User: The target is a bacterial DUF1697 domain-containing protein: MGGNCRGNPFTDEAKSDAAHLLVVFLKGAPDRKKVITLEKAIVGREHIHAKGRQLYIVYPDGIGRSRLTNSLIERKLETDGTARNWNTMLKVAALTA
The starting nanobody is: DVQLVESGGGLVNPGGSLRLSCAASGRSISDYSMGWFRQAPGKEREFVVAIVGSFAIDDAVSLEGRFTISRDNAKNTVYLQINSLRPEDTAVYYCASVPPRDDGNFSSVSGYDYWGQGTLVTVSS

Co-folded model of the target and the binder:
Amino acid sequence: MGGNCRGNPFTDEAKSDAAHLLVVFLKGAPDRKKVITLEKAIVGREHIHAKGRQLYIVYPDGIGRSRLTNSLIERKLETDGTARNWNTMLKVAALTA
Amino acid sequence: DVQLVESGGGLVNPGGSLRLSCAASGRSISDYSMGWFRQAPGKEREFVVAIVGSFAIDDAVSLEGRFTISRDNAKNTVYLQINSLRPEDTAVYYCASVPPRDDGNFSSVSGYDYWGQGTLVTVSS
């Protein structure tokens, strides 16, 4: 098991729709108020979960059309991040197992 | 239909930098997901980095963050900035596109509808 995979609360999506599950590696851990503010700004069916400096995001309707954009995330969380999809995280886990 | 033409390849020294361009025509690519792939001699075409919606998504473990994608919608063009070039980066680099509704397989060759012809990057050893 790779270490970064253990923080993902979206286990059903990881198995069935991994391409629509992103992990954003944030430069800083956002406080709870900022995460709540981001959640309230979601207008679609997306779901987020913040754990430490990682933000897990499910895009049920696809990433490309979503209004839950990188710039919105960075503005509400007041930190930058690097996104990787879940399949990339599985590659990392396999290499480090 | 979208036509993609890569340019900017060439011979570079190790440690150098190079910016590849992917000019699109036929349709605006401003809402498309766009990817860069590469194919080294004797190897399969492999994923490098993509813009999917508002995200730049890469394989940072194997590429060590040396590859950056960007988009200039006014020029209908996508770029690949390659830094700290190494001999193992020698490959033909391909640009690809797919509409956002179909971008769920963006890290695979099969996930893209339109492809350029490629531009060769050779890093001297």
Where is the site?

Advisor: It spans target strand residues Leu22, Val24 and Ala83 to Asn85; helix residues Asn70, Ile73, Asn87, Thr88, Lys91 and Val92; and loop residues including Ala19, His20, Tyr59, Gly62 to Arg65 and Thr69. Nanobody numbering is sequential, not Kabat or IMGT. Nothing here has been made or tested, and all structures and binding effects are predictions.

User: What do the nanobody mutations F55I in CDR2 and R101L in CDR3 do?

Advisor: The candidate scores below the start. Neither sequence docks reliably, so contacts cannot explain the drop. The start remains the parent sequence, the best so far.

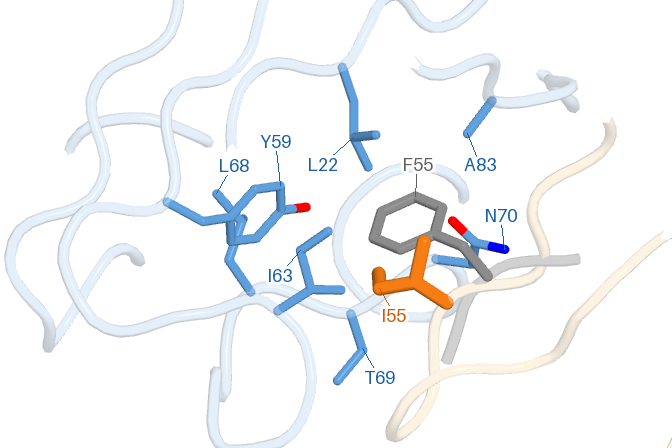
F55I near target Leu22, Tyr59 and Ile63, with the old side chain gray, the new one orange and target residues blue. Dashes in these pictures mark polar contacts in a single prediction; the text follows the consensus of the predictions, so the two can differ.

User: And D59E in CDR2?

Advisor: It is predicted to be neutral and is not kept. The acidic side chain gains one carbon, and the binder's placement stays uncertain.

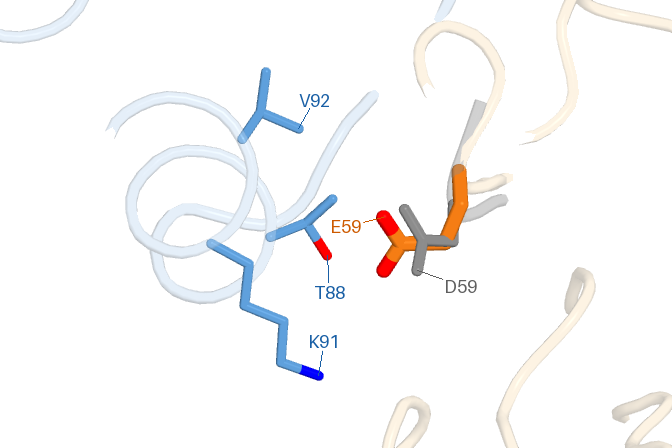
D59E near target Thr88, Lys91 and Val92.

User: What about A56V in CDR2, with P100L, R101E and F106Q in CDR3?

Advisor: This candidate is predicted to bind better and becomes the parent sequence. A credible pose appears: Leu100 packs against target Gly64 and Arg65, and Glu101 forms a salt bridge with that arginine. Val56 grazes target Ala83, and Gln106 brushes target Ala19, Ile63 and Asn85. Reversing the charge at 101 plausibly suits Arg65, but no mutation can be credited alone.

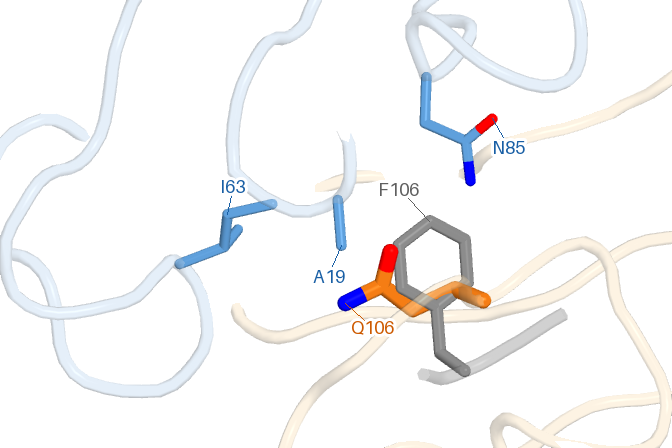
F106Q near target Ala19, Ile63 and Asn85.

User: How do G53Y, F55M and D59M fare in CDR2?

Advisor: They score far below the parent sequence, and no reliable pose remains. Phe55 had nestled among target Leu22, Tyr59, Ile63, Thr69, Asn70, Ile73 and Ala83, a largely hydrophobic patch that flexible methionine may fill poorly. Gly53 lay beside target Ile63 and Gly64, perhaps leaving no room for tyrosine, while Asp59 only skimmed target Val92.

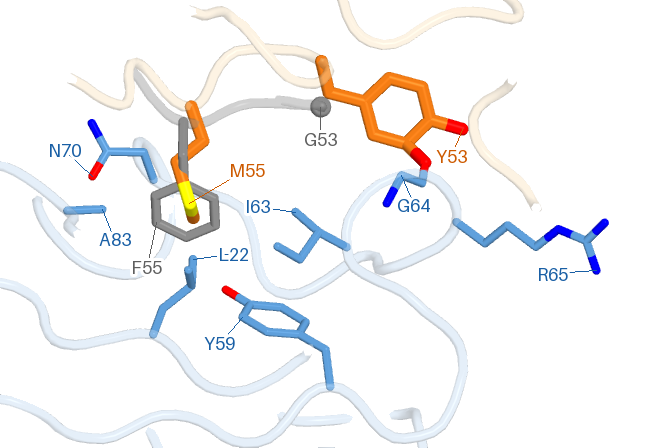
F55M and G53Y near target Leu22, Tyr59, Ile63 and Gly64.

User: What happens with S33N in CDR1 and N105P in CDR3?

Advisor: The pair is predicted to be beneficial and is carried forward. Asn33 lightly touches target Gly64, where serine had no lasting contact. Position 105 moves from packing against target Asn87 to target Ala19. Proline may stiffen the loop and suit that small nonpolar neighbor, though either mutation could be responsible.

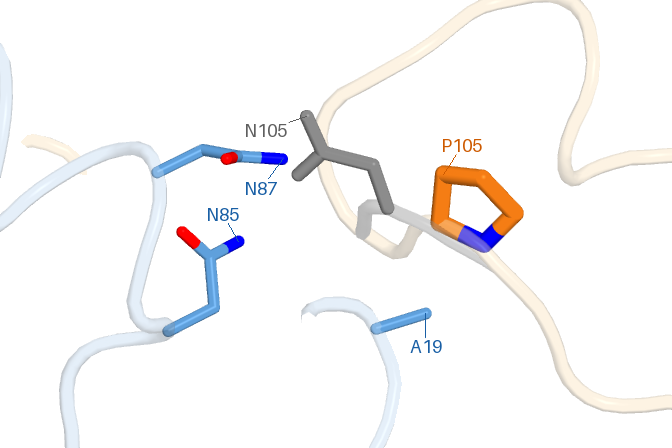
N105P near target Ala19, Asn85 and Asn87.

User: Suppose D58N, D59W and D103P replace three aspartates.

Advisor: That underperforms badly in silico, leaving no dependable pose. In CDR2, Asp58 and Asp59 had formed salt bridges with target Arg84 and Lys91, respectively. In CDR3, Asp103 had hydrogen-bonded to target His20 and the backbone of Ile63 and Gly64. The replacements all lack negative charge, and proline also restricts the backbone.

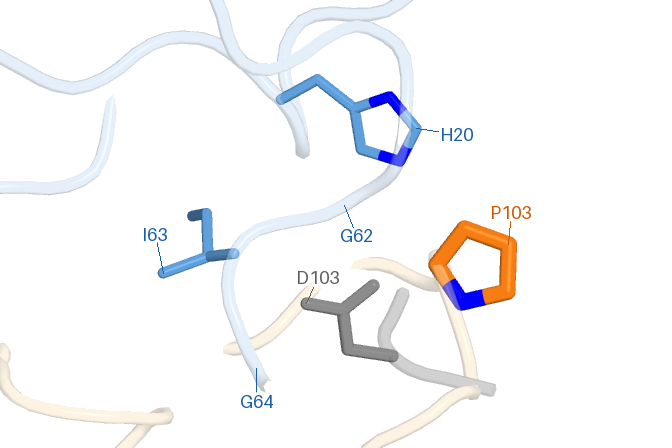
D103P near target His20, Gly62, Ile63 and Gly64.

User: And D103N alone?

Advisor: It is inferior by the score. Asn103 keeps a backbone hydrogen bond to target His20 and packs against it, but loses the other His20 bond and the contacts with target Gly62, Ile63 and Gly64. Binder Pro105 also leaves target Ala19. The two side chains are similar in size, so the site probably favors a carboxylate, whose two oxygens can both accept hydrogen bonds.

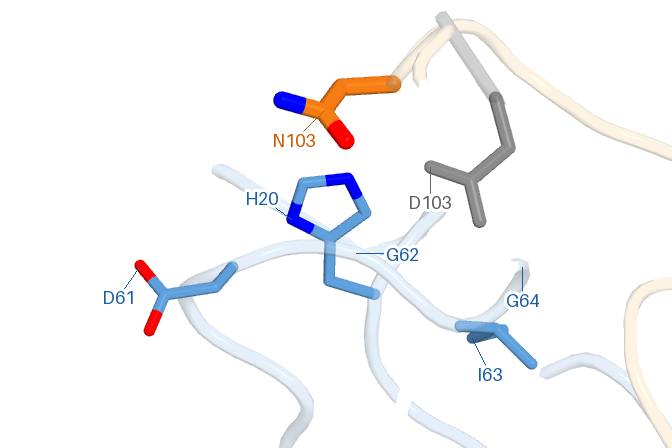
D103N near target His20, Gly62, Ile63 and Gly64.

User: What if N33S, V56A and P105N restore starting residues, alongside L100G?

Advisor: The candidate is predicted to bind much worse, and its placement becomes uncertain. It gives up Leu100's packing on target Gly64 and Arg65, Pro105's on target Ala19, and the light contacts of Asn33 and Val56. Removing leucine and proline together may also leave CDR3 too flexible.

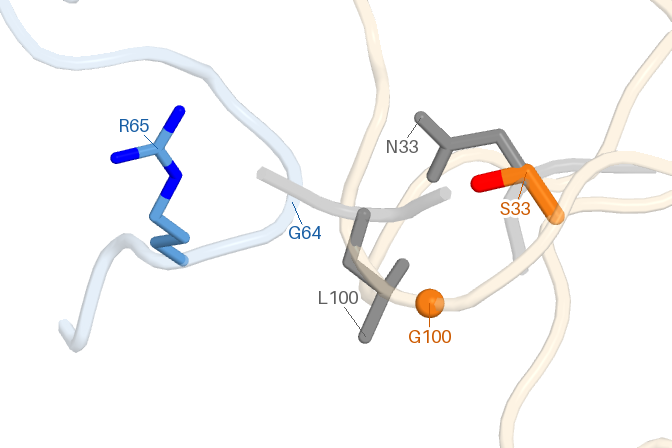
L100G and N33S near target Gly64 and Arg65.

User: How about N33L, G53I and L100I?

Advisor: They score far below the parent sequence, with no trustworthy pose. All three positions had bordered target Gly64. Larger or differently branched side chains could crowd that loop, particularly where isoleucine replaces glycine.

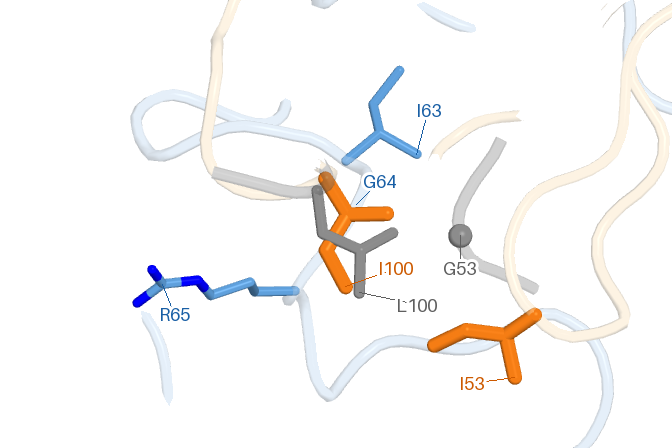
L100I and G53I near target Ile63, Gly64 and Arg65, with the variant laid onto the earlier design's pose.

User: What does G53N do by itself?

Advisor: It is predicted to be strongly deleterious, and this single mutation is enough to lose the pose. Gly53 made only slight contact with target Ile63 and Gly64, so its value probably lies in taking up little space or allowing a backbone shape that other residues disfavor.

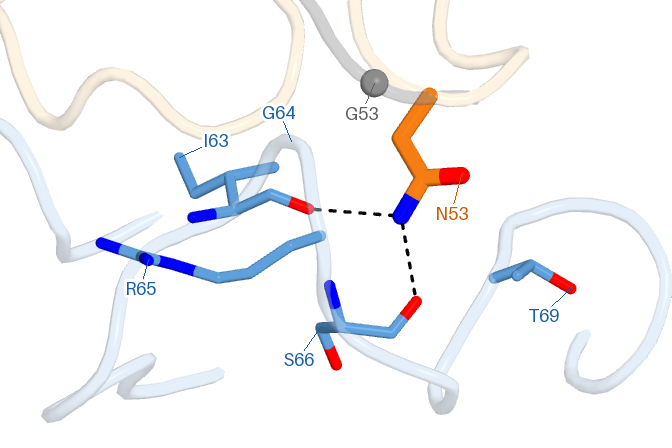
G53N near target Ile63, Gly64, Arg65 and Thr69.

User: What about D58P in CDR2, with P99R and D113H in CDR3?

Advisor: This candidate outperforms the parent sequence in silico and replaces it. Pro58 trades aspartate's salt bridge with target Arg84 for packing against that residue and a backbone hydrogen bond to target Thr88. Binder framework residue Leu63 also comes to rest on Arg84. Positions 99 and 113 have no persistent target contact before or after, but could contribute indirectly.

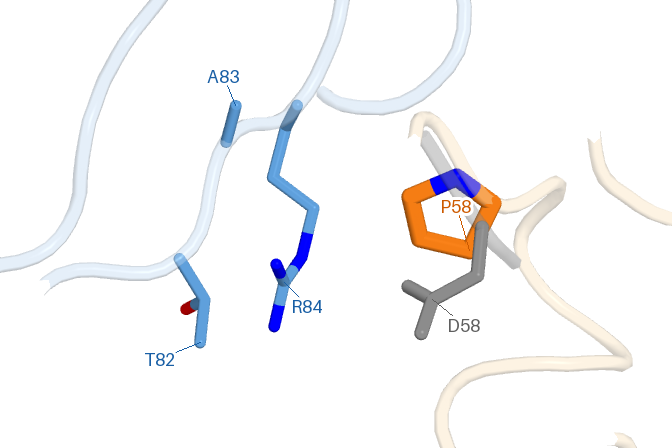
D58P near target Thr82, Ala83 and Arg84.

User: And G53L, S54L and F55T in CDR2, plus S107F in CDR3?

Advisor: The set is far inferior by the score and cannot be placed reliably. Ser54 had packed on target Thr69 and hydrogen-bonded to the backbone of Asn70, while Ser107 skimmed target Asn85 and Asn87. Both lose their hydroxyls, Gly53 gains bulk, and threonine is probably too small for Phe55's hydrophobic patch. Their separate effects are unresolved.

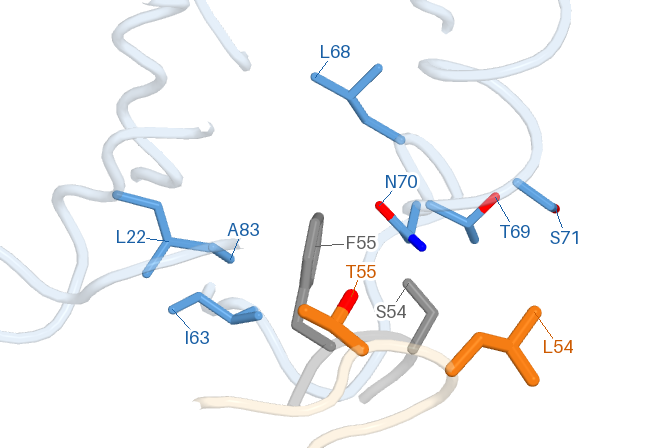
F55T and S54L near target Leu22, Ile63, Thr69 and Asn70, with the variant laid onto the earlier design's pose.

User: How do P58L and L100Y compare?

Advisor: They score level with the parent sequence, which stays. Tyr100 packs on target Gly64 and Arg65 as leucine did. Leu58 exchanges proline's contacts for packing on target Thr82 and a backbone-to-backbone hydrogen bond with Ala83. Elsewhere, gains and losses may cancel: binder Asp31 gains a salt bridge with target Arg65, for example, while Glu101 stops packing against it.

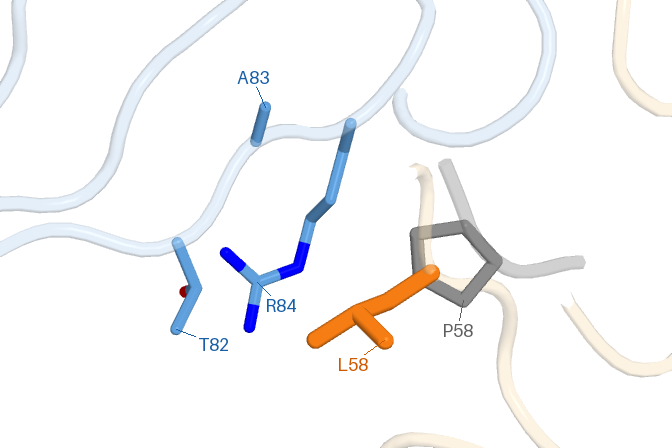
P58L near target Thr82, Ala83 and Arg84.

User: What comes of F55V, P58S, D59I and D103A?

Advisor: Predicted binding is much worse, with no convincing pose. Valine offers less surface than Phe55's ring, and serine lacks Pro58's rigidity. Isoleucine cannot reproduce Asp59's salt bridge with target Lys91, nor alanine Asp103's side-chain hydrogen bonds. Any of these could contribute.

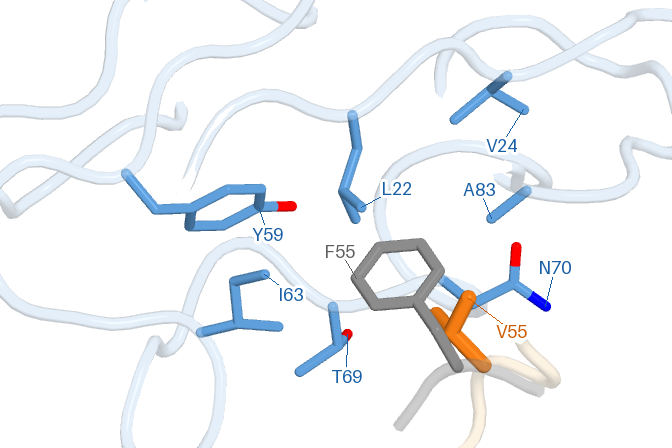
F55V near target Leu22, Val24, Tyr59 and Ile63, with the variant laid onto the earlier design's pose.

User: And Y112W in CDR3?

Advisor: It scores far above the parent sequence and is adopted. Neither tyrosine nor tryptophan here makes sustained contact with the target, although binder Ser107 gains packing on target Asn87. The larger ring may support CDR3's conformation, but the contacts do not explain a gain this large.

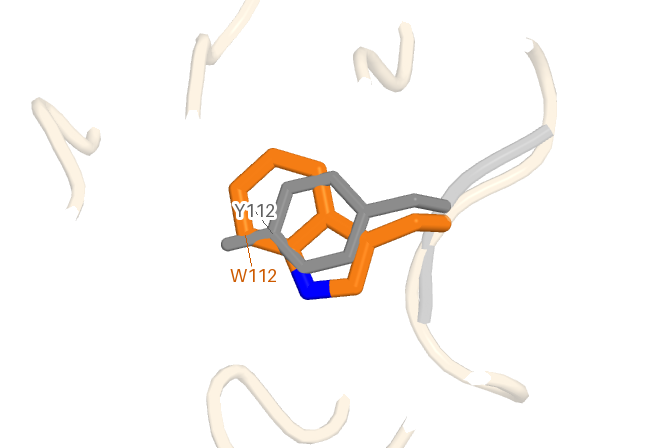
Y112W, with no target residue close enough to be drawn.

User: What does Q106F do?

Advisor: It is predicted to be highly deleterious. Gln106 had hydrogen-bonded to target Asn85 and the backbone of Ala19, whereas phenylalanine merely brushes target Ala19 and Ile63. Binder Asp103, Pro105 and Ser107 also lose packing contacts. The amide seems to secure this stretch of CDR3 in a way that a nonpolar ring cannot.

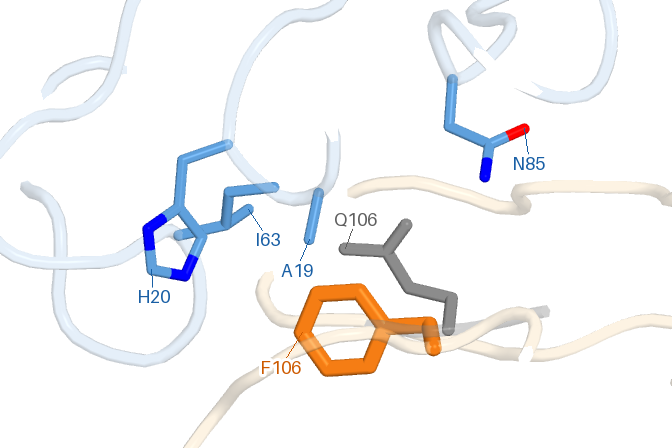
Q106F near target Ala19, His20, Ile63 and Asn85.

User: How does L100G fare on its own?

Advisor: It underperforms in silico. Leucine's packing against target Gly64 and Arg65 dwindles to a light touch, and binder Glu101 stops packing on Arg65 too. A substantial side chain here probably supplies contact surface and helps position its neighbor.

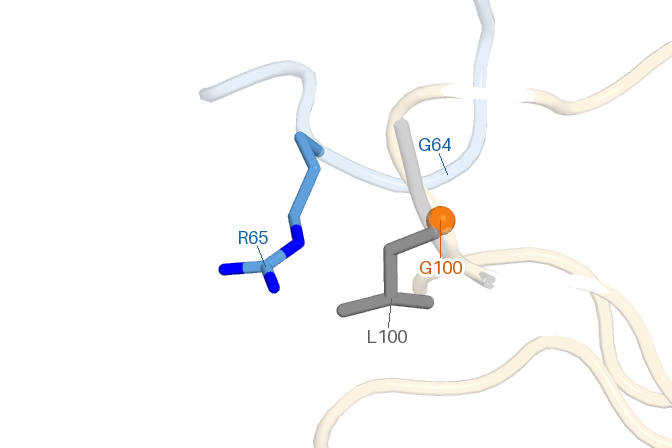
L100G near target Gly64 and Arg65.

User: And L100G with S28T in CDR1 and P58D?

Advisor: That candidate scores far below the parent sequence. Gly100 again only grazes target Gly64 and Arg65, and position 28 stays out of steady contact. Asp58 regains the salt bridge to target Arg84, but proline's backbone bond to target Thr88 disappears. Binder Ala60, Leu63 and Asp103 lose packing on target Lys91, Arg84 and Ile63, respectively. The drop exceeds that of L100G alone, plausibly through P58D, though S28T is not excluded.

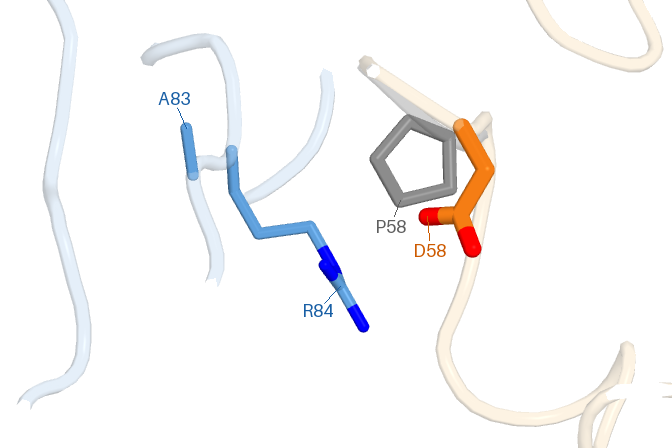
P58D near target Ala83 and Arg84.

User: What about G53P, D103S and S107T?

Advisor: They are predicted to bind far worse, and the pose is no longer reliable. Proline constrains the backbone at 53, and serine lacks the charge and reach of Asp103. Threonine keeps a hydroxyl, but its methyl might disturb Ser107's hydrogen bonds to target Asn85 and Asn87. No one mutation can be singled out.

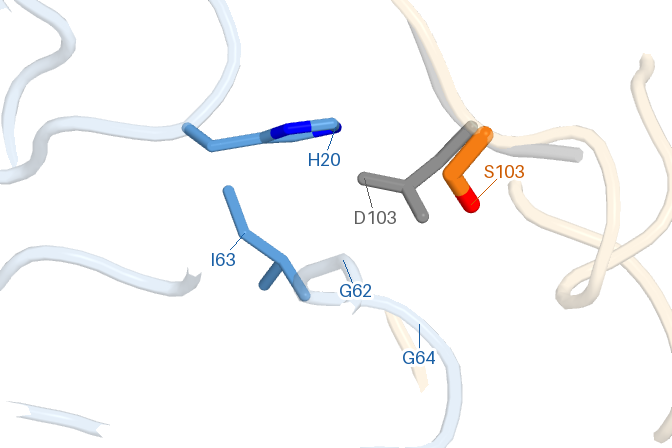
D103S near target His20, Gly62, Ile63 and Gly64, with the variant laid onto the earlier design's pose.

User: Which design is best overall?

Advisor: The Y112W candidate scores far above the start and has a confidently predicted interface. It carries S33N, A56V, D58P, P99R, P100L, R101E, N105P, F106Q, Y112W and D113H.
Its sequence is: DVQLVESGGGLVNPGGSLRLSCAASGRSISDYNMGWFRQAPGKEREFVVAIVGSFVIPDAVSLEGRFTISRDNAKNTVYLQINSLRPEDTAVYYCASVRLEDDGPQSSVSGWHYWGQGTLVTVSS

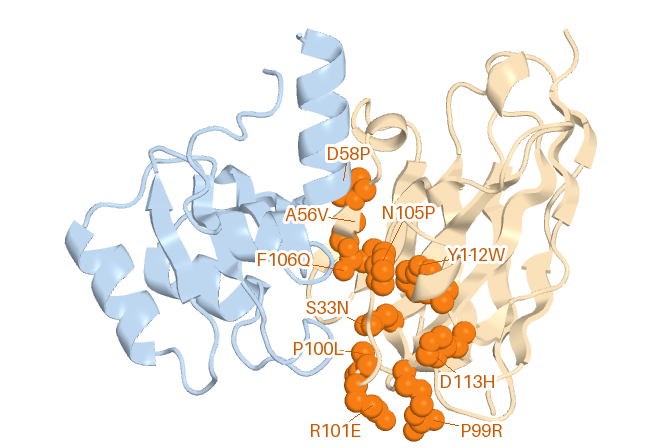
The whole final complex, with the target pale blue, the binder pale orange and side chains that differ from the start as orange spheres.

User: What does this target want from a binder?

Advisor: In CDR2, the predictions favor glycine at 53 and aromatic Phe55 against the patch around target Leu22, Tyr59 and Ile63. Ser54 bonds to the backbone of target Asn70, Pro58 to target Thr88, and acidic Asp59 pairs with target Lys91. Support for those three and Phe55 comes only from contacts and grouped mutations.

In CDR3, they favor a bulky residue at 100 against target Gly64 and Arg65, a carboxylate at 103 for target His20 and the Ile63–Gly64 backbone, and glutamine's amide at 106 for target Ala19 and Asn85. Glu101, Pro105 and Ser107 add contacts, and tryptophan is favored at 112 despite lying off the interface.

The predictions argue against adding a side chain at 53, removing the one at 100, neutralizing 103 or putting a nonpolar ring at 106.